The target was an HTH hxlR-type domain-containing protein, a member of a family of helix-turn-helix DNA-binding proteins. The site on it combined a helical surface with neighboring strands and loops.

Target sequence: MKVSTPLAERFPDAVFAAGCPSRTVLDHVMSKWGLLVLLSLGDGEPLRWSELRRRAEGVSEKMLAQTLRTLVADGFVLRDARPVVPPHVEYSLTPRGLELAALLNPLMVWVVDNAPEILEDAASA

The starting design, an 80-residue helical minibinder: GEAELQRMKERALREVGRLEREAIAELKRRGLFSRKVQDEVDDLFEGARNEVEDSTDIEQSMREVRAAAERFLQKIYENN

The predicted pose of the binder on its target:
Amino acid sequence: MKVSTPLAERFPDAVFAAGCPSRTVLDHVMSKWGLLVLLSLGDGEPLRWSELRRRAEGVSEKMLAQTLRTLVADGFVLRDARPVVPPHVEYSLTPRGLELAALLNPLMVWVVDNAPEILEDAASA
Amino acid sequence: GEAELQRMKERALREVGRLEREAIAELKRRGLFSRKVQDEVDDLFEGARNEVEDSTDIEQSMREVRAAAERFLQKIYENN
């Protein structure tokens, strides 16, 4: 039996039922690179492509472009393409993206703080 | 129509990729592909992809992209 909580009350059967809009958005945000992009932009400063690529170590050009396209389409990231050719492009968080990044930051801090112990425990299992 | 424009964009994006690879190869041959130059190449060619993606005149956009790539390389040669 599920214990009554705010989330359980909103999703009594399953949090991530197939076809649920929340699952689709969560998949975008928590994708391999989506989280890193959102956190990289989280201090509010616009970044260029190369700066994002360096912060998301190991990301391919294709995956970063796809990740940015998805987050722009979702309304989390603003692509500011200045009117020169080729454009000078900068990426930043929208107000929606800033709100989300503020929620993700403490999650990531917890992970950073706990990862050594968690991984040590897993290696001992 | 719409399908033809999309095919032109796909071809143009492949050409942008070729220009980028050629620029990188030439910069490497000259010993000019520093970390800073790599960032400038990355930013230039991402801008080029955005120009093509947003374009309604693909041929004009490609002319501008090629010109910008040439100007970029000349700038690097002159400054290094």

The target's helices supplied W49, S50, R53, R54 and E61 to the site, its strands R79, A81, V89 and Y91, and its loops R48, V85, P86 and P87. The binder faced them mainly with its second helix. All structures and outcomes here were computed rather than measured, and real binding may differ. Each design was made from the best one so far, the incumbent, and compared with it.

## Design 1: D43P

Proline replaced the binder's D43, in the second helix. The aspartate had formed a salt bridge with target R48 and hydrogen bonds to target S50 and the backbone of W49 and S50. The design ranked far lower, and its position on the target was uncertain. Proline cannot reproduce those polar contacts and tends to disrupt helices, either of which could explain the drop.

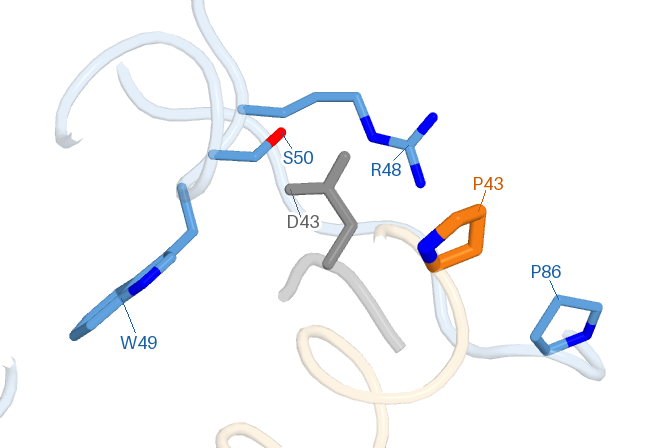
D43P, with the old side chain in gray, the new one in orange, and target R48, W49, S50 and P86 in blue. Throughout, dashed lines are the polar contacts of just the one model drawn; some don't hold up in repeat predictions, and the text doesn't count them.

## Design 2: D43H and E46W

Histidine took over D43's place beside target R48, W49 and S50. Tryptophan replaced binder E46, which had rested against target W49 and hydrogen-bonded to Y91. The predicted effect was strongly negative. No reliable arrangement of the complex emerged, and the cost could not be divided between the two substitutions.

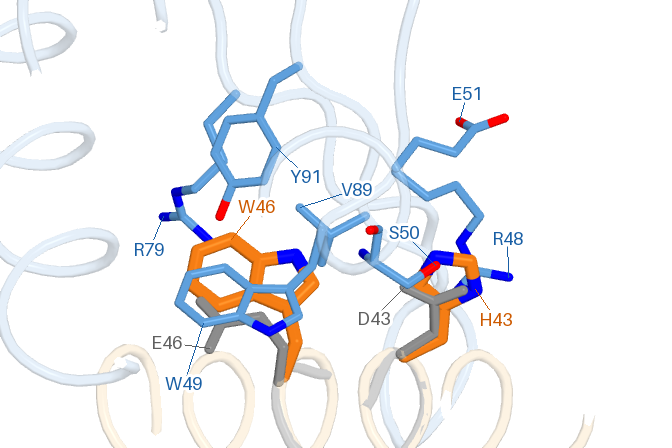
D43H and E46W, laid onto the earlier design's pose, near target R48, W49, S50, V89 and Y91.

## Design 3: D43E

Glutamate kept the charge with which D43 had paired with target R48, while adding one methylene group. This was computed to be highly unfavorable, and the binder could not be placed with confidence. Charge alone was apparently insufficient, perhaps because hydrogen bonds to a backbone demand a particular distance and angle.

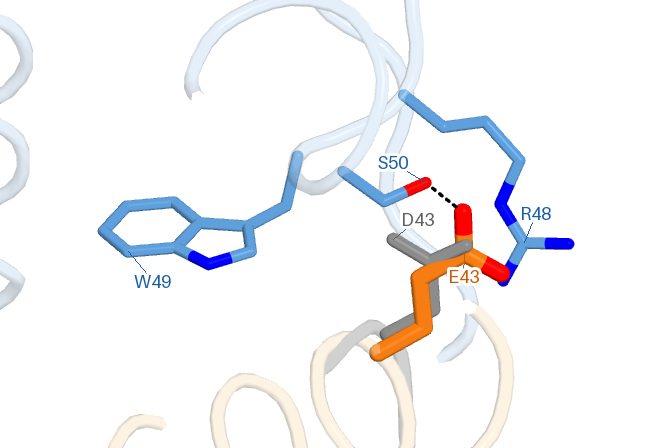
D43E beside target R48, W49 and S50.

## Design 4: E64R

In the binder's third helix, E64 lay against target V85. Reversing its charge with arginine left the ranking about the same, so the incumbent stayed. Arginine also touched V85, suggesting that this contact used the nonpolar stem found in both side chains and depended little on the charged tip.

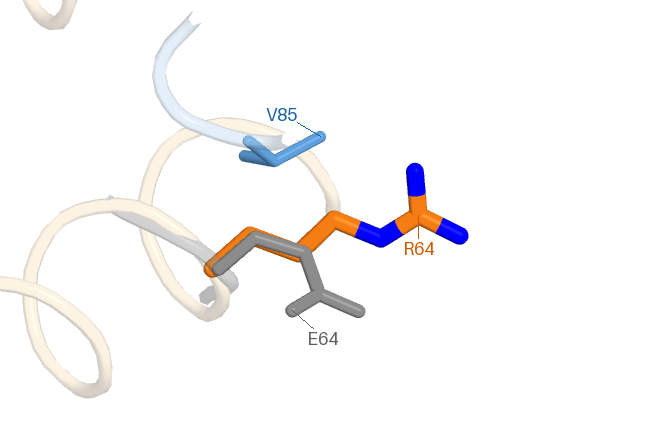
E64R beside target V85.

## Design 5: N50Y

Tyrosine replaced the binder's N50, a second-helix residue that had hydrogen-bonded to target R79 and touched V89. The predicted effect was neutral, and the substitution was not kept. The tyrosine spread over target R79, A81, P87 and V89, and binder E53 gained a salt bridge with target R69. These gains may merely have offset the lost hydrogen bond or the cost of fitting a large ring.

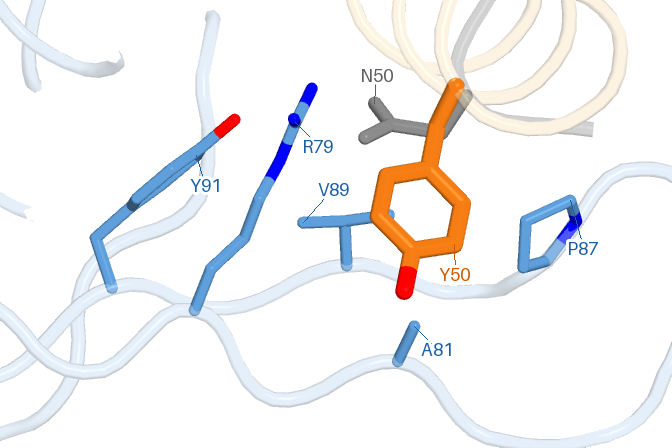
N50Y among target R79, A81, P87, V89 and Y91.

## Design 6: D43Q

Glutamine put a longer, neutral side chain where D43 had engaged target R48, W49 and S50. It ranked far below the incumbent, with no dependable binding geometry. An amide can form hydrogen bonds, but it lacks the charge for a salt bridge, and its extra reach probably fitted poorly here.

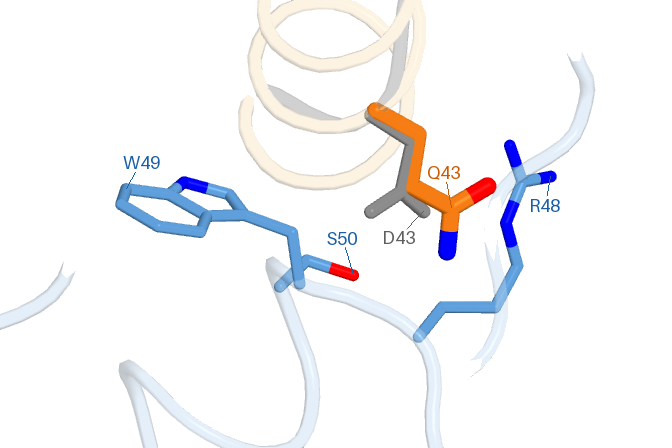
D43Q, laid onto the earlier design's pose, with target R48, W49 and S50.

## Design 7: E20Q

E20, in the binder's first helix, sat near another negative residue, target E61. Changing it to neutral glutamine made no appreciable difference to the ranking, and the starting design remained the incumbent. The like-charge pairing disappeared, but glutamine made no lasting contact with the target. Any repulsion had probably been weak, as it often is where water screens the charges.

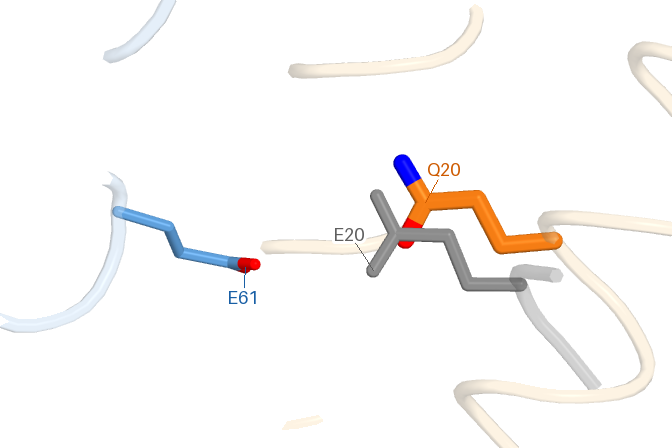
E20Q near target E61.

## Design 8: N50V

Valine, small and nonpolar, replaced binder N50, which had touched target V89 and hydrogen-bonded to R79. The design ranked higher and became the incumbent. Valine nestled against both target residues, while binder E53 formed a salt bridge with target R79. A compact hydrophobic group may have suited this strand surface while leaving the arginine free for another partner. Tyrosine had touched more of the target without a benefit, so fit seemed to matter more than coverage.

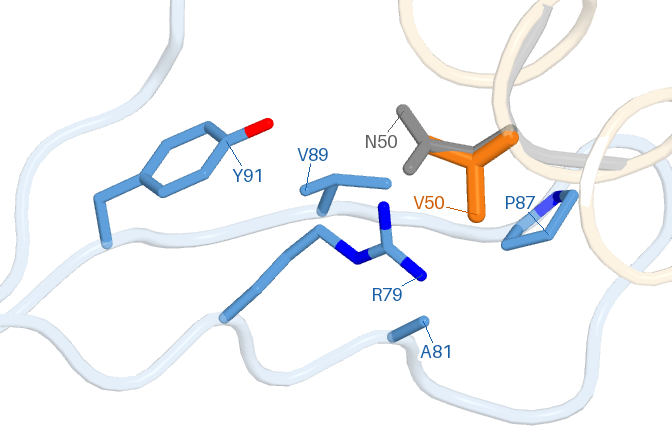
N50V among target R79, A81, P87, V89 and Y91.

## Design 9: D39L and G47F

Two second-helix positions became hydrophobic. Binder D39, which had touched target S50 and formed a salt bridge with R54, became leucine. Binder G47, which had only grazed target P86, P87 and V89, became phenylalanine. Together they were computed to be very unfavorable, and the modelled complex was unreliable. A ring may have found no room where glycine approached the target, although neither substitution was tested alone.

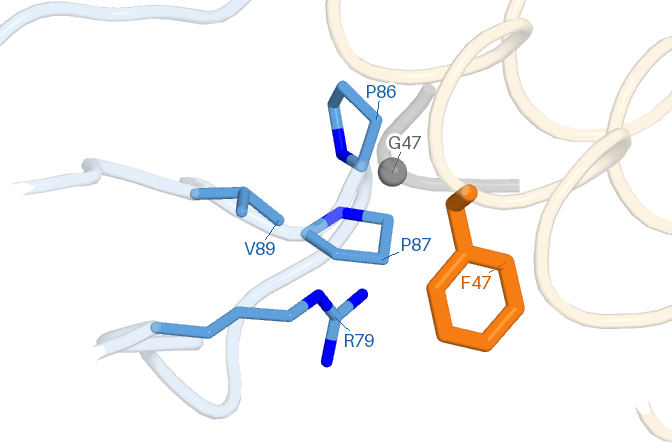
G47F facing target R79, P86, P87 and V89.

## Design 10: D43E with V50 present

Glutamate again replaced D43, the partner of target R48, W49 and S50, now in a binder carrying N50V. The predicted effect was again strongly negative. This time the contacts could be read: glutamate kept the salt bridge with target R48 and a hydrogen bond to S50, but lost the bonds to the backbone of W49 and S50. Binder E51 also lost touch with target P87. This supported the inference that aspartate's shorter reach positioned its carboxylate against the target backbone.

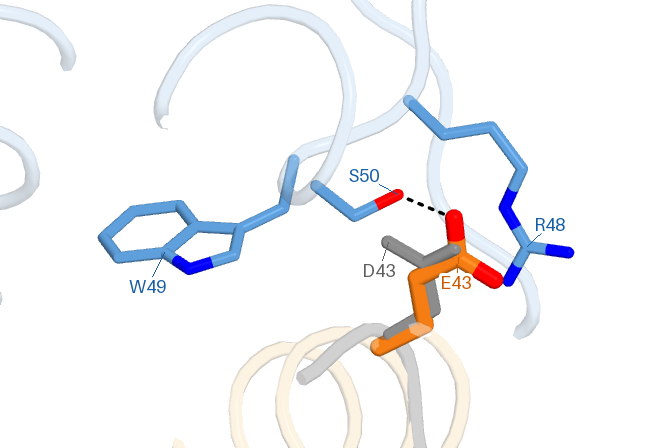
D43E with target R48, W49 and S50.

## Design 11: E51Q and V65I

Binder E51, in the second helix and resting on target P87, became glutamine. Binder V65, in the third helix and without a persistent target contact, became isoleucine. The pair was computed to be favorable, and both were carried forward. Q51 still rested on target P87, and I65 still had no regular partner on the target, so the contacts did not explain the gain. Removing a charge beside a nonpolar loop or improving the binder's own packing could have contributed.

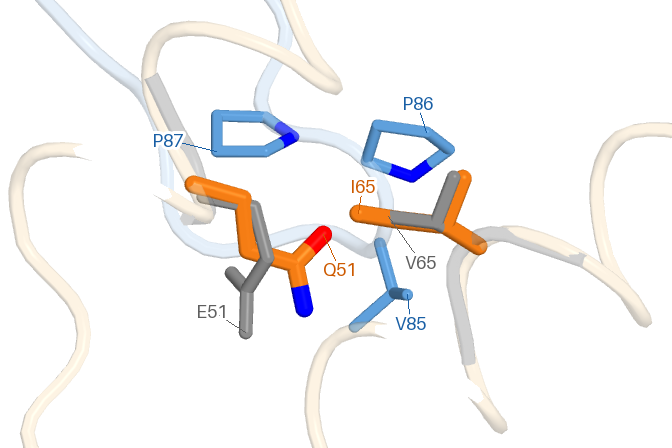
E51Q and V65I, shown with target V85, P86 and P87.

## Design 12: D43I

In the new incumbent, D43 lay against target R48 and hydrogen-bonded to S50 and the backbone of W49 and S50. With isoleucine there, the design ranked far lower and had no trustworthy placement on the target. A hydrocarbon side chain presumably left those polar groups without a partner.

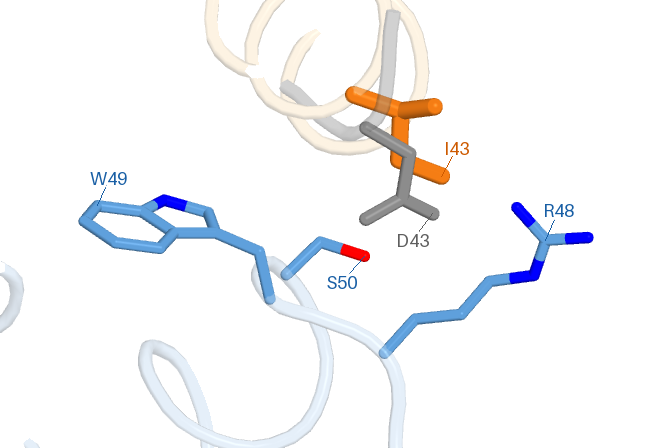
D43I next to target R48, W49 and S50.

## Design 13: Q51I

Isoleucine replaced the binder's Q51, which had leaned on target P87. The predicted effect was large and negative. Isoleucine touched the same proline, leaving no obvious explanation in the contacts. Its branch close to the backbone may have fitted less well than the flexible stems of glutamate and glutamine.

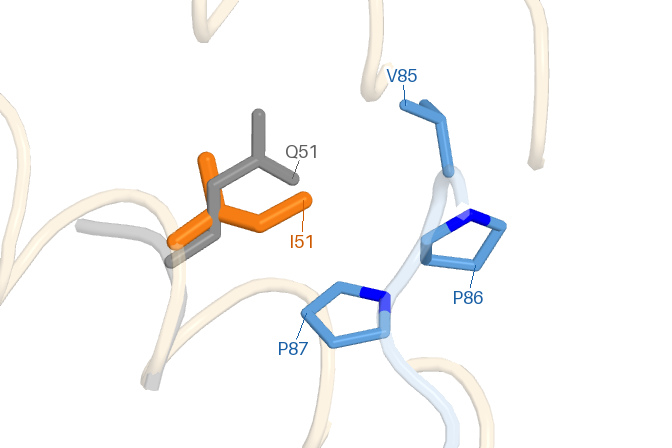
Q51I by target V85, P86 and P87.

## Design 14: E46H

Histidine replaced binder E46, which had contacted target W49 and hydrogen-bonded to Y91. The predicted effect was positive, making this design the incumbent. Histidine preserved both interactions and added packing against target V89 and Y91, while binder D43 settled against target S50. The ring probably suited this partly aromatic patch because it offered a flat surface together with a hydrogen-bonding group.

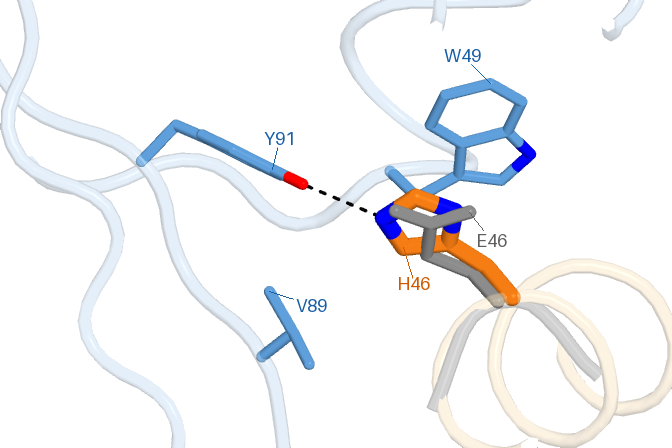
E46H among target W49, V89 and Y91.

## Design 15: D43K and R49E

Two charges in the binder's second helix were reversed. D43, salt-bridged to target R48 and hydrogen-bonded to S50, became lysine, while R49, salt-bridged to target E61, became glutamate. The result ranked far below the incumbent. Lysine brought a positive charge near target R48, and the glutamate found no stable partner. New salt bridges from binder E53 to target R69 and R79 evidently did not compensate. Broken charge pairing was a likely cause, though each substitution's share was unknown.

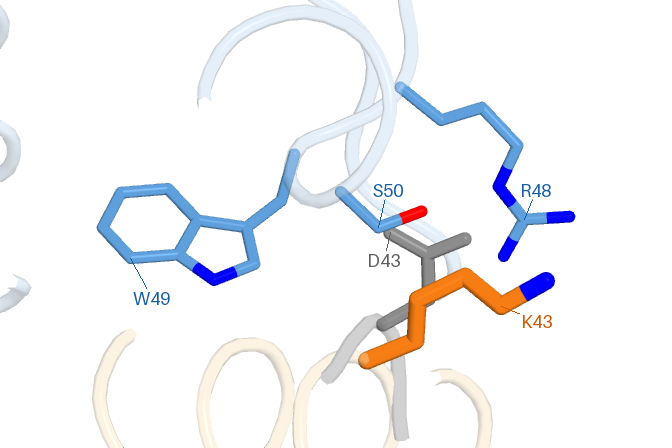
D43K near target R48, W49 and S50.

## Design 16: D39Q

Glutamine replaced binder D39, which had touched target S50 and paired with R54. The ranking was essentially unchanged, and the incumbent was retained. Glutamine kept the S50 contact without the salt bridge, and binder R35 no longer sat near the like-charged target R54. Losing an attraction and a repulsion together may have left little net effect.

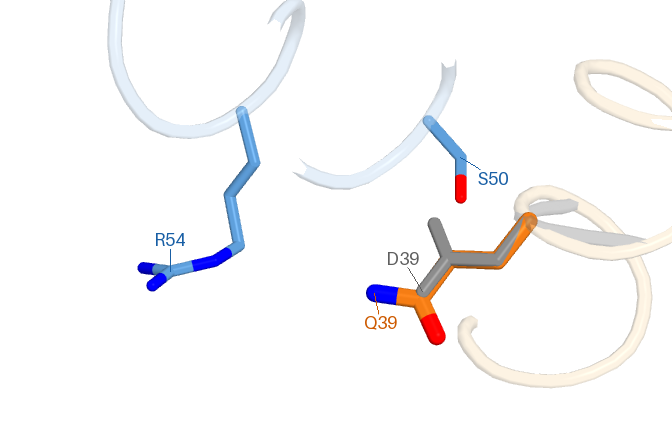
D39Q beside target S50 and R54.

## Design 17: D42W and A68V

Binder D42, in the second helix and salt-bridged to target R53, became tryptophan. Binder A68, in the third helix and touching target P86, became valine. The combination was computed to be about neutral and was not kept. Tryptophan lay across target S50, R53 and R54, and valine reached both V85 and P86. Binder R35 and D39 also gained packing against target R54, and binder Q38 hydrogen-bonded to it. The broader contact may only have balanced the lost salt bridge, or the substitutions may have had opposing effects.

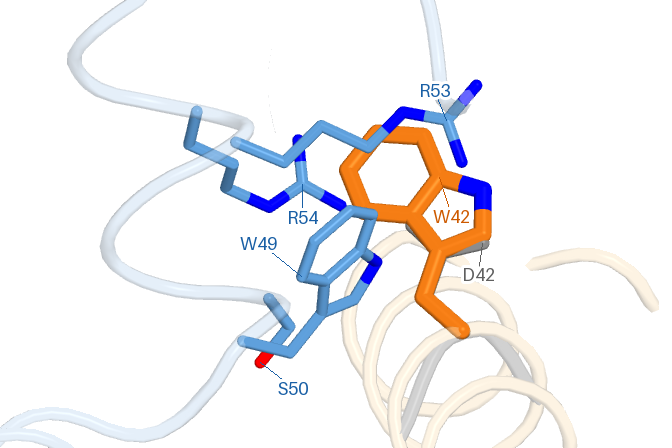
D42W with target W49, S50, R53 and R54.

## The final design and its interface

Design 14 was the best overall. It carried E46H, N50V, E51Q and V65I, ranked far higher than the start, and had a confidently predicted interface.

Final sequence: GEAELQRMKERALREVGRLEREAIAELKRRGLFSRKVQDEVDDLFHGARVQVEDSTDIEQSMREIRAAAERFLQKIYENN

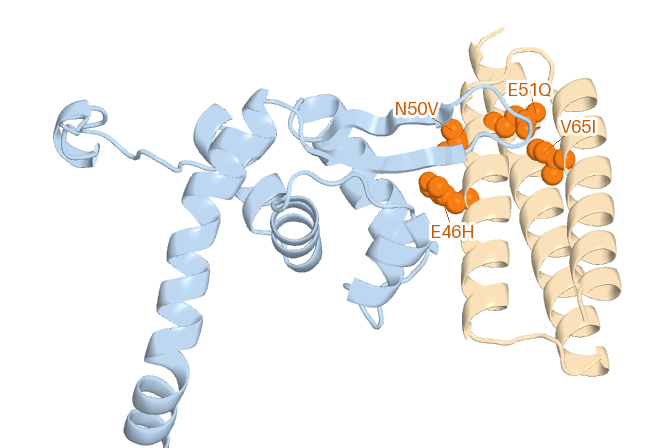
The whole final complex, with the target in pale blue, the binder in pale orange, and side chains that differ from the start as orange spheres.

Above all, the predictions favored aspartate at binder position 43, where a short acidic side chain could pair with target R48 and hydrogen-bond to S50 and its backbone. Every design that replaced it ranked far lower, even with glutamate. Along the same helix, they favored histidine at 46 against target W49, V89 and Y91, and a compact valine at 50 against target V89. Glutamine at 51, beside target P87, was favored together with isoleucine at 65.

Around this center, binder D39, D42, R49 and D54 formed salt bridges with target R54, R53, E61 and R79, respectively, while binder L44, A48 and A68 offered nonpolar surfaces to target P86. Some of these outer positions were tolerant: the binder accepted glutamine at 39, arginine at 64, and tryptophan at 42 together with valine at 68, all without a predicted gain.

The predictions argued against replacing binder D43, placing isoleucine at 51 and, less certainly, adding bulk at 47 or reversing the charge at 49. They favored a precisely placed aspartate and modestly sized neighbors that fitted the target's surface, with no assured reward for simply touching more of it.